The target is a DUF1667 domain-containing protein from a Christensenellaceae bacterium.

Target sequence: MQEREIICVSCPMGCRMTVTLSENEVIKVENNTCKRGETYAKQECISPMRMITAVAPVKGSKTPISVKTEEPIPKDKIMAVMDEINSADFSTPIHIGDTLIEDVASTGVNVIATKTLL

Starting minibinder: GMKEILKELWEKVLELAKIDKEAAEEAFIEFQEEAAKSGRIKEVYKLFHGSVEDLDEQKEAIDAWIESL

The two are predicted to dock like this:
Amino acid sequence: MQEREIICVSCPMGCRMTVTLSENEVIKVENNTCKRGETYAKQECISPMRMITAVAPVKGSKTPISVKTEEPIPKDKIMAVMDEINSADFSTPIHIGDTLIEDVASTGVNVIATKTLL
Amino acid sequence: GMKEILKELWEKVLELAKIDKEAAEEAFIEFQEEAAKSGRIKEVYKLFHGSVEDLDEQKEAIDAWIESL
């Protein structure tokens, strides 16, 4: 049996929860204030998801473009996502919110621009 | 200089990550943008995972990279 402390990021309260695990299975979650906290703690321990932010080179520009994944992606896909972002050929004009990569690293998630670069 | 600016931005990212994930993400973008001005773009893209929830996994590499400037 292992115990893990997880701080809930679902709301500003930041509940500090204790998760008890056995053999990749969540046995119990303690000190959660709501069901969202319990669900978050279980997912973090079993199948962690991550939002990715990055900067990427832009052809013909000394200024890189800032990007992020539109939704969280599986943590074990982070390196594949970063590799694809780093390998892509981007060019101006780029507007905030533009989809720059569709279905990045076979995650079903798009990479979007967080800045306008003309 | 650039090293000191990057140290300040990095400390801001680390501090915000403890209390406000969205603010930390915005600060981490700012840090990465400033780091890219170094002209060592390939190193920046390979060192930084871009996830503020895993900063402890990246911290040693990022600290060393800043010191290499």

All structures and outcomes here are computed predictions, not laboratory measurements.

## Mutant 1: K21Q, E25Y, I29F

In binder helix 2, K21 has no steady contact, E25 grazes target M51 and T53, and I29 rests against T53. Predicted affinity falls sharply. No reliable pose emerges; two new aromatic rings may crowd the target strand, but the substitutions cannot be judged separately.

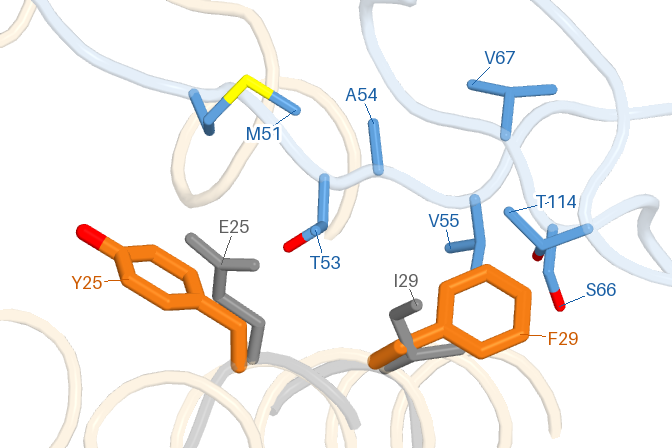
E25Y and I29F overlaid on the parent pose near target M51, T53 and S66, with old side chains gray, new ones orange and target residues blue. Dashes in these pictures mark polar contacts in a single prediction; the text goes by what most predictions agree on, which may be fewer bonds.

## Mutant 2: I29E

Binder I29, lying on target T53, now changes alone. This is predicted to impair binding severely, leaving no dependable pose. A partly buried carboxylate is probably costly here. The starting design remains the parent sequence.

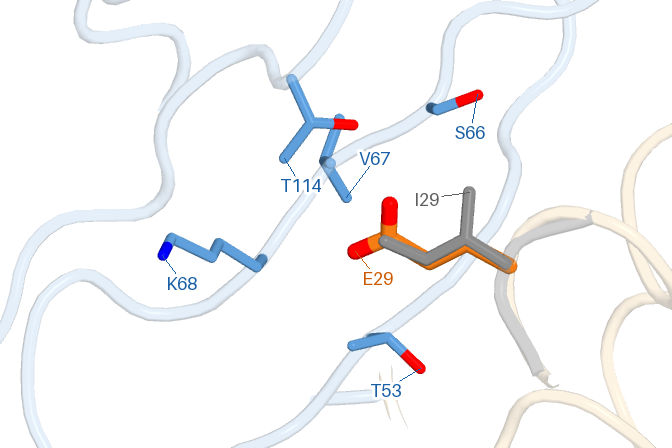
I29E overlaid on the parent pose near target T53, S66 and T114.

## Mutant 3: Y45Q

Y45, in binder helix 3, leans on target N86. Predicted affinity rises, making this the parent sequence. Q45 hydrogen-bonds to N86 and the target's V55 backbone, while binder I41 gains contact with target A56. A flexible side chain may fit better than a ring.

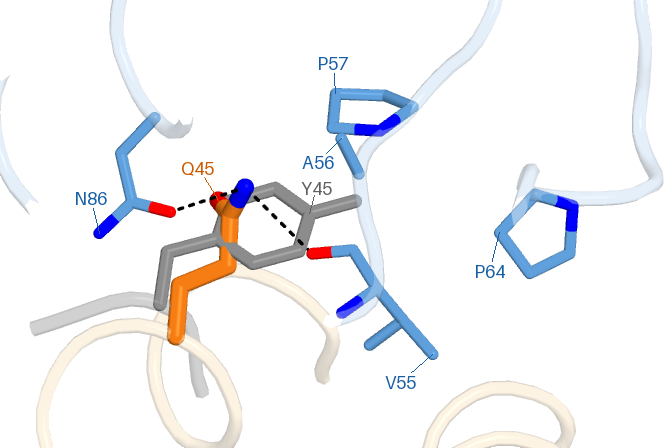
Y45Q with target V55, A56 and N86.

## Mutant 4: E33L, I41L, V44W

Binder E33 (helix 2) hydrogen-bonds to target S66; in helix 3, I41 touches target A56, P57 and P64, and V44 skims V55. The trio is predicted to improve binding and is carried forward. L33 meets target V55 and S66, L41 keeps P57, and W44 has no steady contact. Added nonpolar coverage of V55 may contribute.

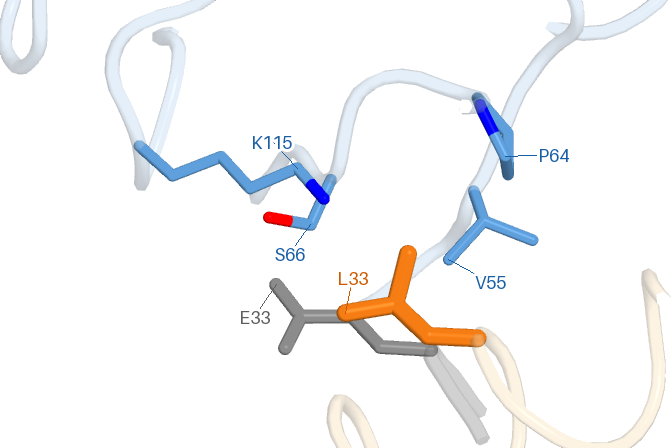
E33L with target V55, P64, S66 and K115.

## Mutant 5: L33E

This reverts only binder L33, which covers target V55 and S66. Predicted affinity falls. Glutamate recovers the S66 hydrogen bond and reaches target K115 but leaves V55, suggesting that the hydrophobic contact is worth more. Leucine stays.

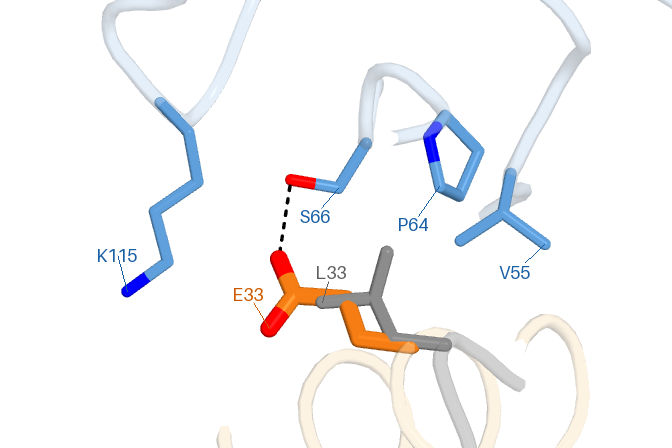
L33E with target V55, S66 and K115.

## Mutant 6: Q45L

Binder Q45 hydrogen-bonds to target N86 and the V55 backbone. Predicted affinity is essentially unchanged, so the parent sequence stands. Leucine simply rests on N86, while binder K42 takes up hydrogen bonding to that residue. Glutamine's bonds appear replaceable.

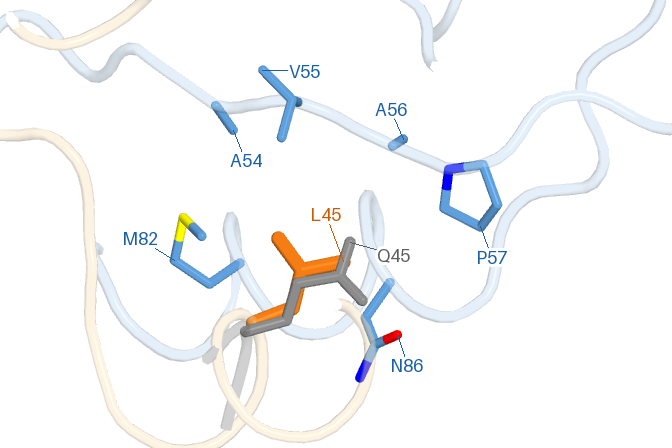
Q45L with target V55, M82 and N86.

## Mutant 7: F48L

F48, in the binder loop after helix 3, only brushes target M82. The substitution is predicted to impair binding and is dropped. Leucine brushes M82 too, so its own contacts explain little. Binder H49 loses M82, hinting that phenylalanine helps position the loop.

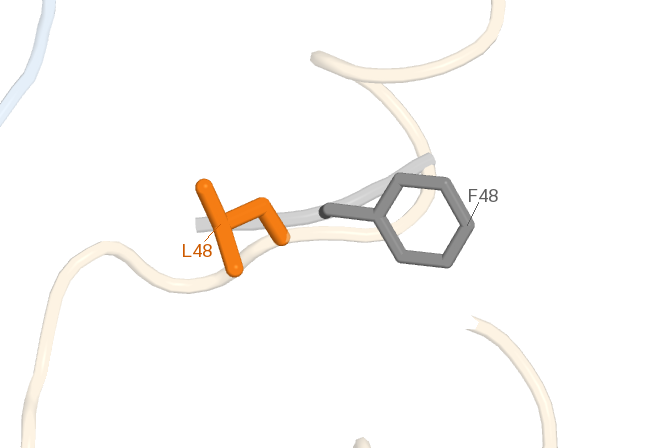
F48L, with no target residue close enough to draw.

## Mutant 8: Q32L, L33E, H49Y

Binder Q32 (helix 2) hydrogen-bonds to target T53 and touches V55, L33 covers V55 and S66, and loop residue H49 contacts target I78 and M82. Predicted affinity falls steeply. L32 touches A54 and V55 without the hydrogen bond, E33 pairs with target K115, and Y49 keeps only I78. L33E is unfavorable alone, and the other lost contacts may compound it.

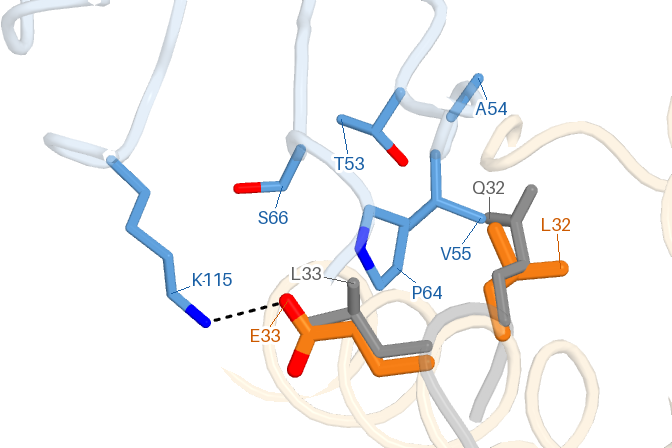
L33E and Q32L with target T53, V55 and K115.

## Mutant 9: I29T, Q45M, K46I

Binder I29 touches target T53 and T114, Q45 hydrogen-bonds to target V55 and N86, and K46 (helix 3) has no steady partner. Predicted affinity rises, giving a new parent sequence. M45 spans target V55, A56, M82, I85 and N86, and binder K42 hydrogen-bonds to N86; T29 and I46 make only glancing contacts. Methionine filling this largely hydrophobic pocket is a plausible cause, though it is not tested alone.

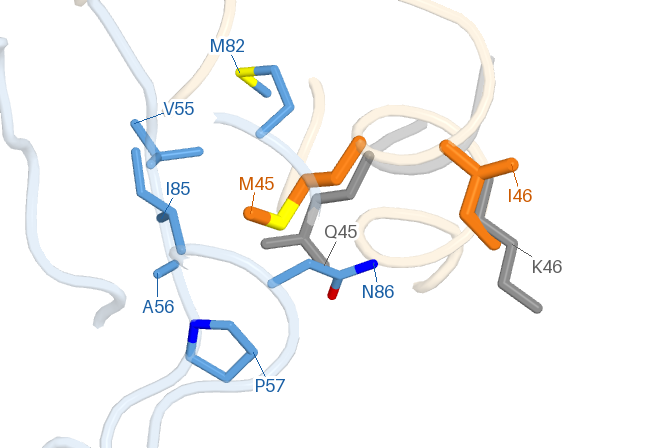
Q45M and K46I with target V55, A56, M82, I85 and N86.

## Mutant 10: L33E, M45Q, E57D

Binder L33 lies on target V55, M45 fills the pocket, and E57 (helix 4) forms a salt bridge with target K75. The set is predicted to impair binding. E33 bonds to target S66 and K115, Q45 keeps only N86, and the shorter D57 scarcely reaches K75. Lost nonpolar packing and the broken bridge could both matter.

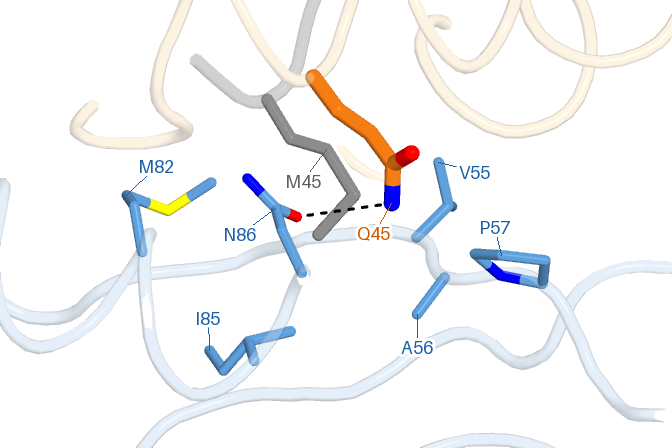
M45Q with target V55, M82, I85 and N86.

## Mutant 11: K37L, M45Q, H49N

Binder K37 (helix 2) has no steady contact, M45 occupies the pocket, and H49 lies across target I78, M79 and M82. Predicted affinity falls a long way. L37 finds target P64, but Q45 retreats to N86 and N49 hardly meets the target helix. One new contact apparently cannot offset two weakened ones.

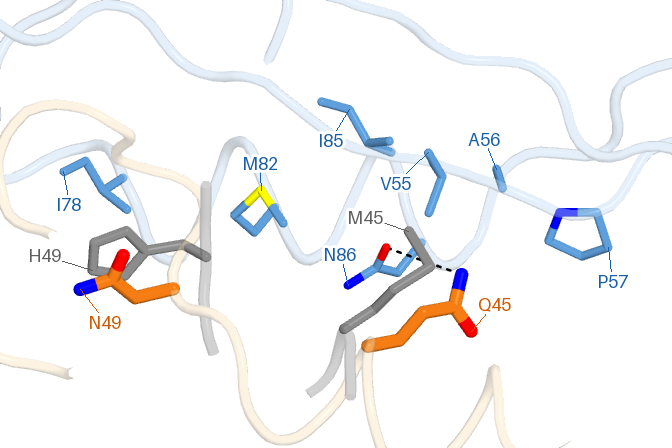
M45Q and H49N with target V55, I78, M82 and N86.

## Mutant 12: T29I, M45Q, H49N

The same two binder positions change, now alongside T29, which skims target T53, V55 and S66. This too is predicted to impair binding, though less drastically. I29 regains target T53 and T114, N49 holds I78 and M82, and Q45 contacts only N86. Binder L41 again loses target V55 and A56, so thinner hydrophobic coverage is the likely problem.

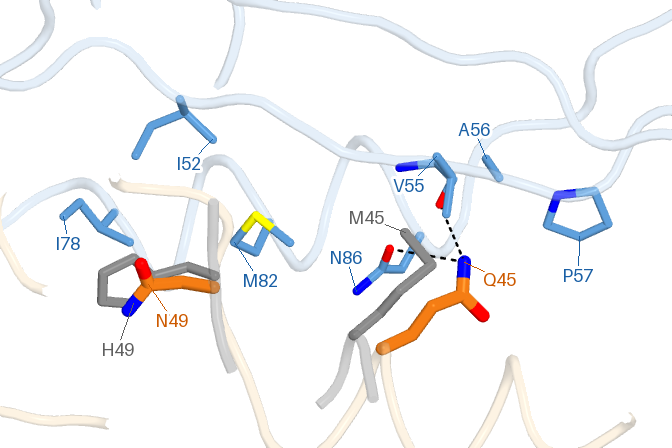
M45Q and H49N with target A56, I78, M82 and N86.

## Mutant 13: Q32D, D54Q, E57K

Binder Q32 hydrogen-bonds to target T53, loop residue D54 forms salt bridges with target R50 and K75, and E57 also pairs with K75. Predicted affinity falls heavily, with no trustworthy pose. Removing two acids and adding a lysine probably conflicts with this basic patch, though Q32D may share the blame.

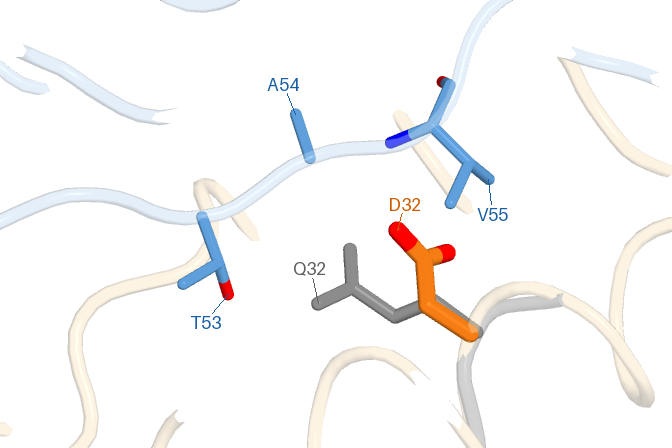
Q32D overlaid on the parent pose near target T53, A54 and V55.

## Mutant 14: E53K

Binder loop residue E53 lies against target R50. Reversing its charge is predicted to impair binding greatly. Lysine gains a hydrogen bond to target Y40 and a salt bridge with target E44, yet sits beside the positive R50. Repulsion may outweigh those gains, and binder M45 and H49 also lose some contact with the target helix.

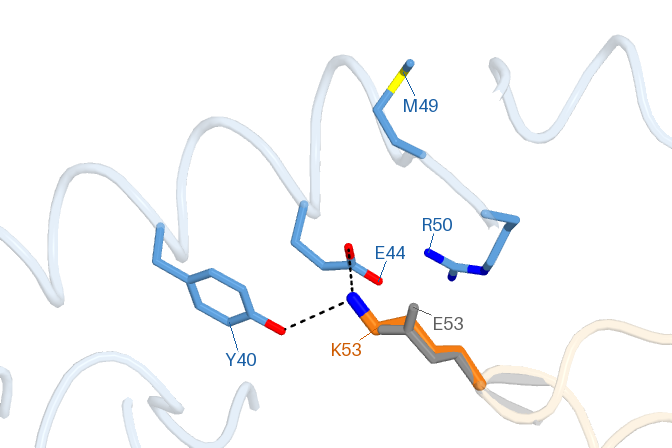
E53K with target Y40, E44 and R50.

## Mutant 15: E25I, Q32M, E53P

Binder E25 touches target T53, Q32 hydrogen-bonds to it, and E53 rests on target R50. Predicted affinity falls sharply, and the placement becomes uncertain. Methionine cannot replace the amide's hydrogen bonding, and proline removes a charge while constraining the loop; either could be responsible.

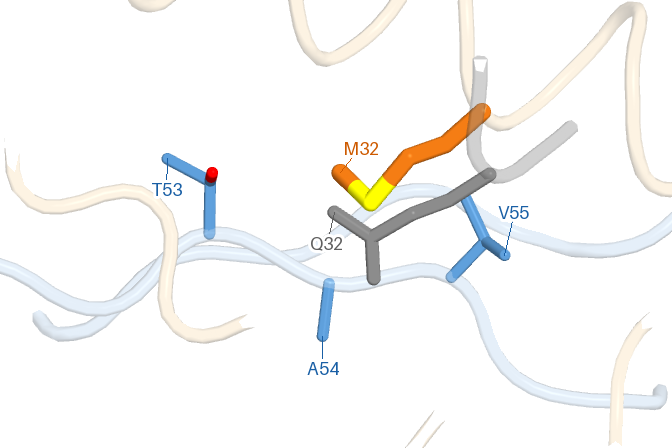
Q32M with target T53, A54 and V55.

## Mutant 16: M45Y, H49Y, G50Y

Binder M45 fills the pocket, H49 covers target I78, M79 and M82, and loop residue G50 hydrogen-bonds through its backbone to target T53. Three tyrosines are predicted to impair binding severely. No convincing pose is found, perhaps because the rings crowd the interface or the loop needs glycine's flexibility.

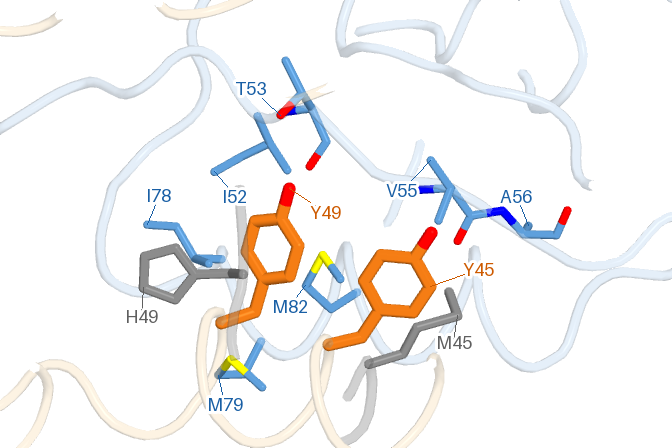
M45Y and H49Y overlaid on the parent pose near target V55, I78 and M82.

## Mutant 17: L41K, S51G, D54S

Binder L41 covers target V55, A56 and P57, loop residue S51 lightly contacts the target around R50, and D54 bridges target R50 and K75. Predicted affinity falls far, without a reliable pose. Placing charge on a nonpolar patch, loosening the loop and removing salt bridges are all plausible causes.

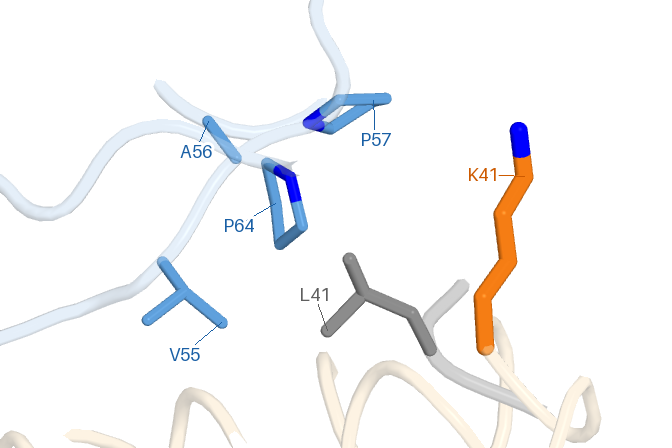
L41K with target V55, A56, P57 and P64.

## Mutant 18: Q32N, H49F, E53A

Binder Q32 bonds to target T53, H49 spans target I78, M79 and M82, and E53 adjoins target R50. The combination is predicted to impair binding greatly. The shorter N32 keeps V55 but loses T53, F49 loses M82, and A53 touches R50 without a complementary charge. These losses may add up.

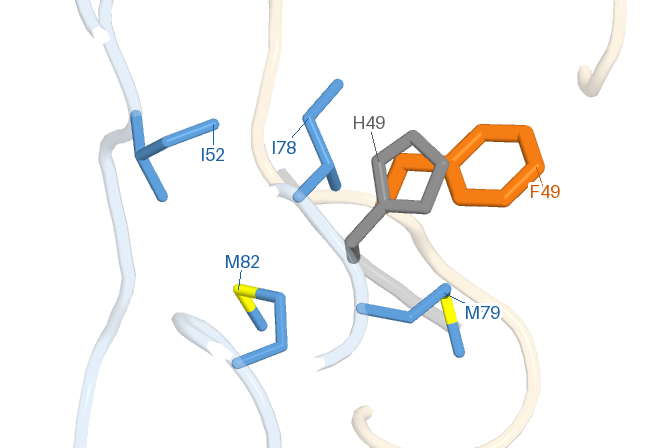
H49F with target I78, M79 and M82.

## What the predictions favor

Mutant 9 is the best design, with a confidently modelled interface and predicted affinity far above the start. It carries I29T, E33L, I41L, V44W, Y45M and K46I.

Final sequence: GMKEILKELWEKVLELAKIDKEAAEEAFTEFQLEAAKSGRLKEWMILFHGSVEDLDEQKEAIDAWIESL

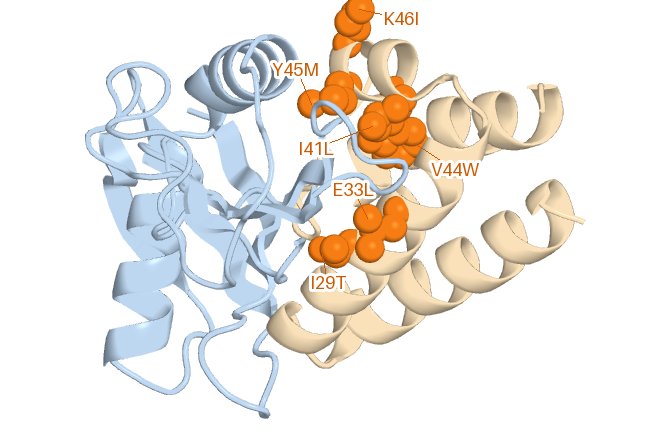
The final complex, with the target pale blue, the binder pale orange and side chains differing from the start as orange spheres.

The predictions favor hydrophobic coverage of target V55 and its surroundings: leucine at binder 33 and 41, and flexible methionine at 45 reaching toward target M82 and I85. Binder H49 covers the target helix, apparently supported by F48. Polar anchors border this core, with binder Q32 and the G50 backbone bonding to target T53, and binder K42 to target N86. Acidic side chains at binder 53, 54 and 57 suit the target's R50 and K75.

The predictions argue against glutamate at binder 29 or 33, tyrosine at 45, leucine at 48 and lysine at 53. Replacing binder Q32, H49, G50, D54 or E57 also looks risky, although that evidence comes only from combined substitutions.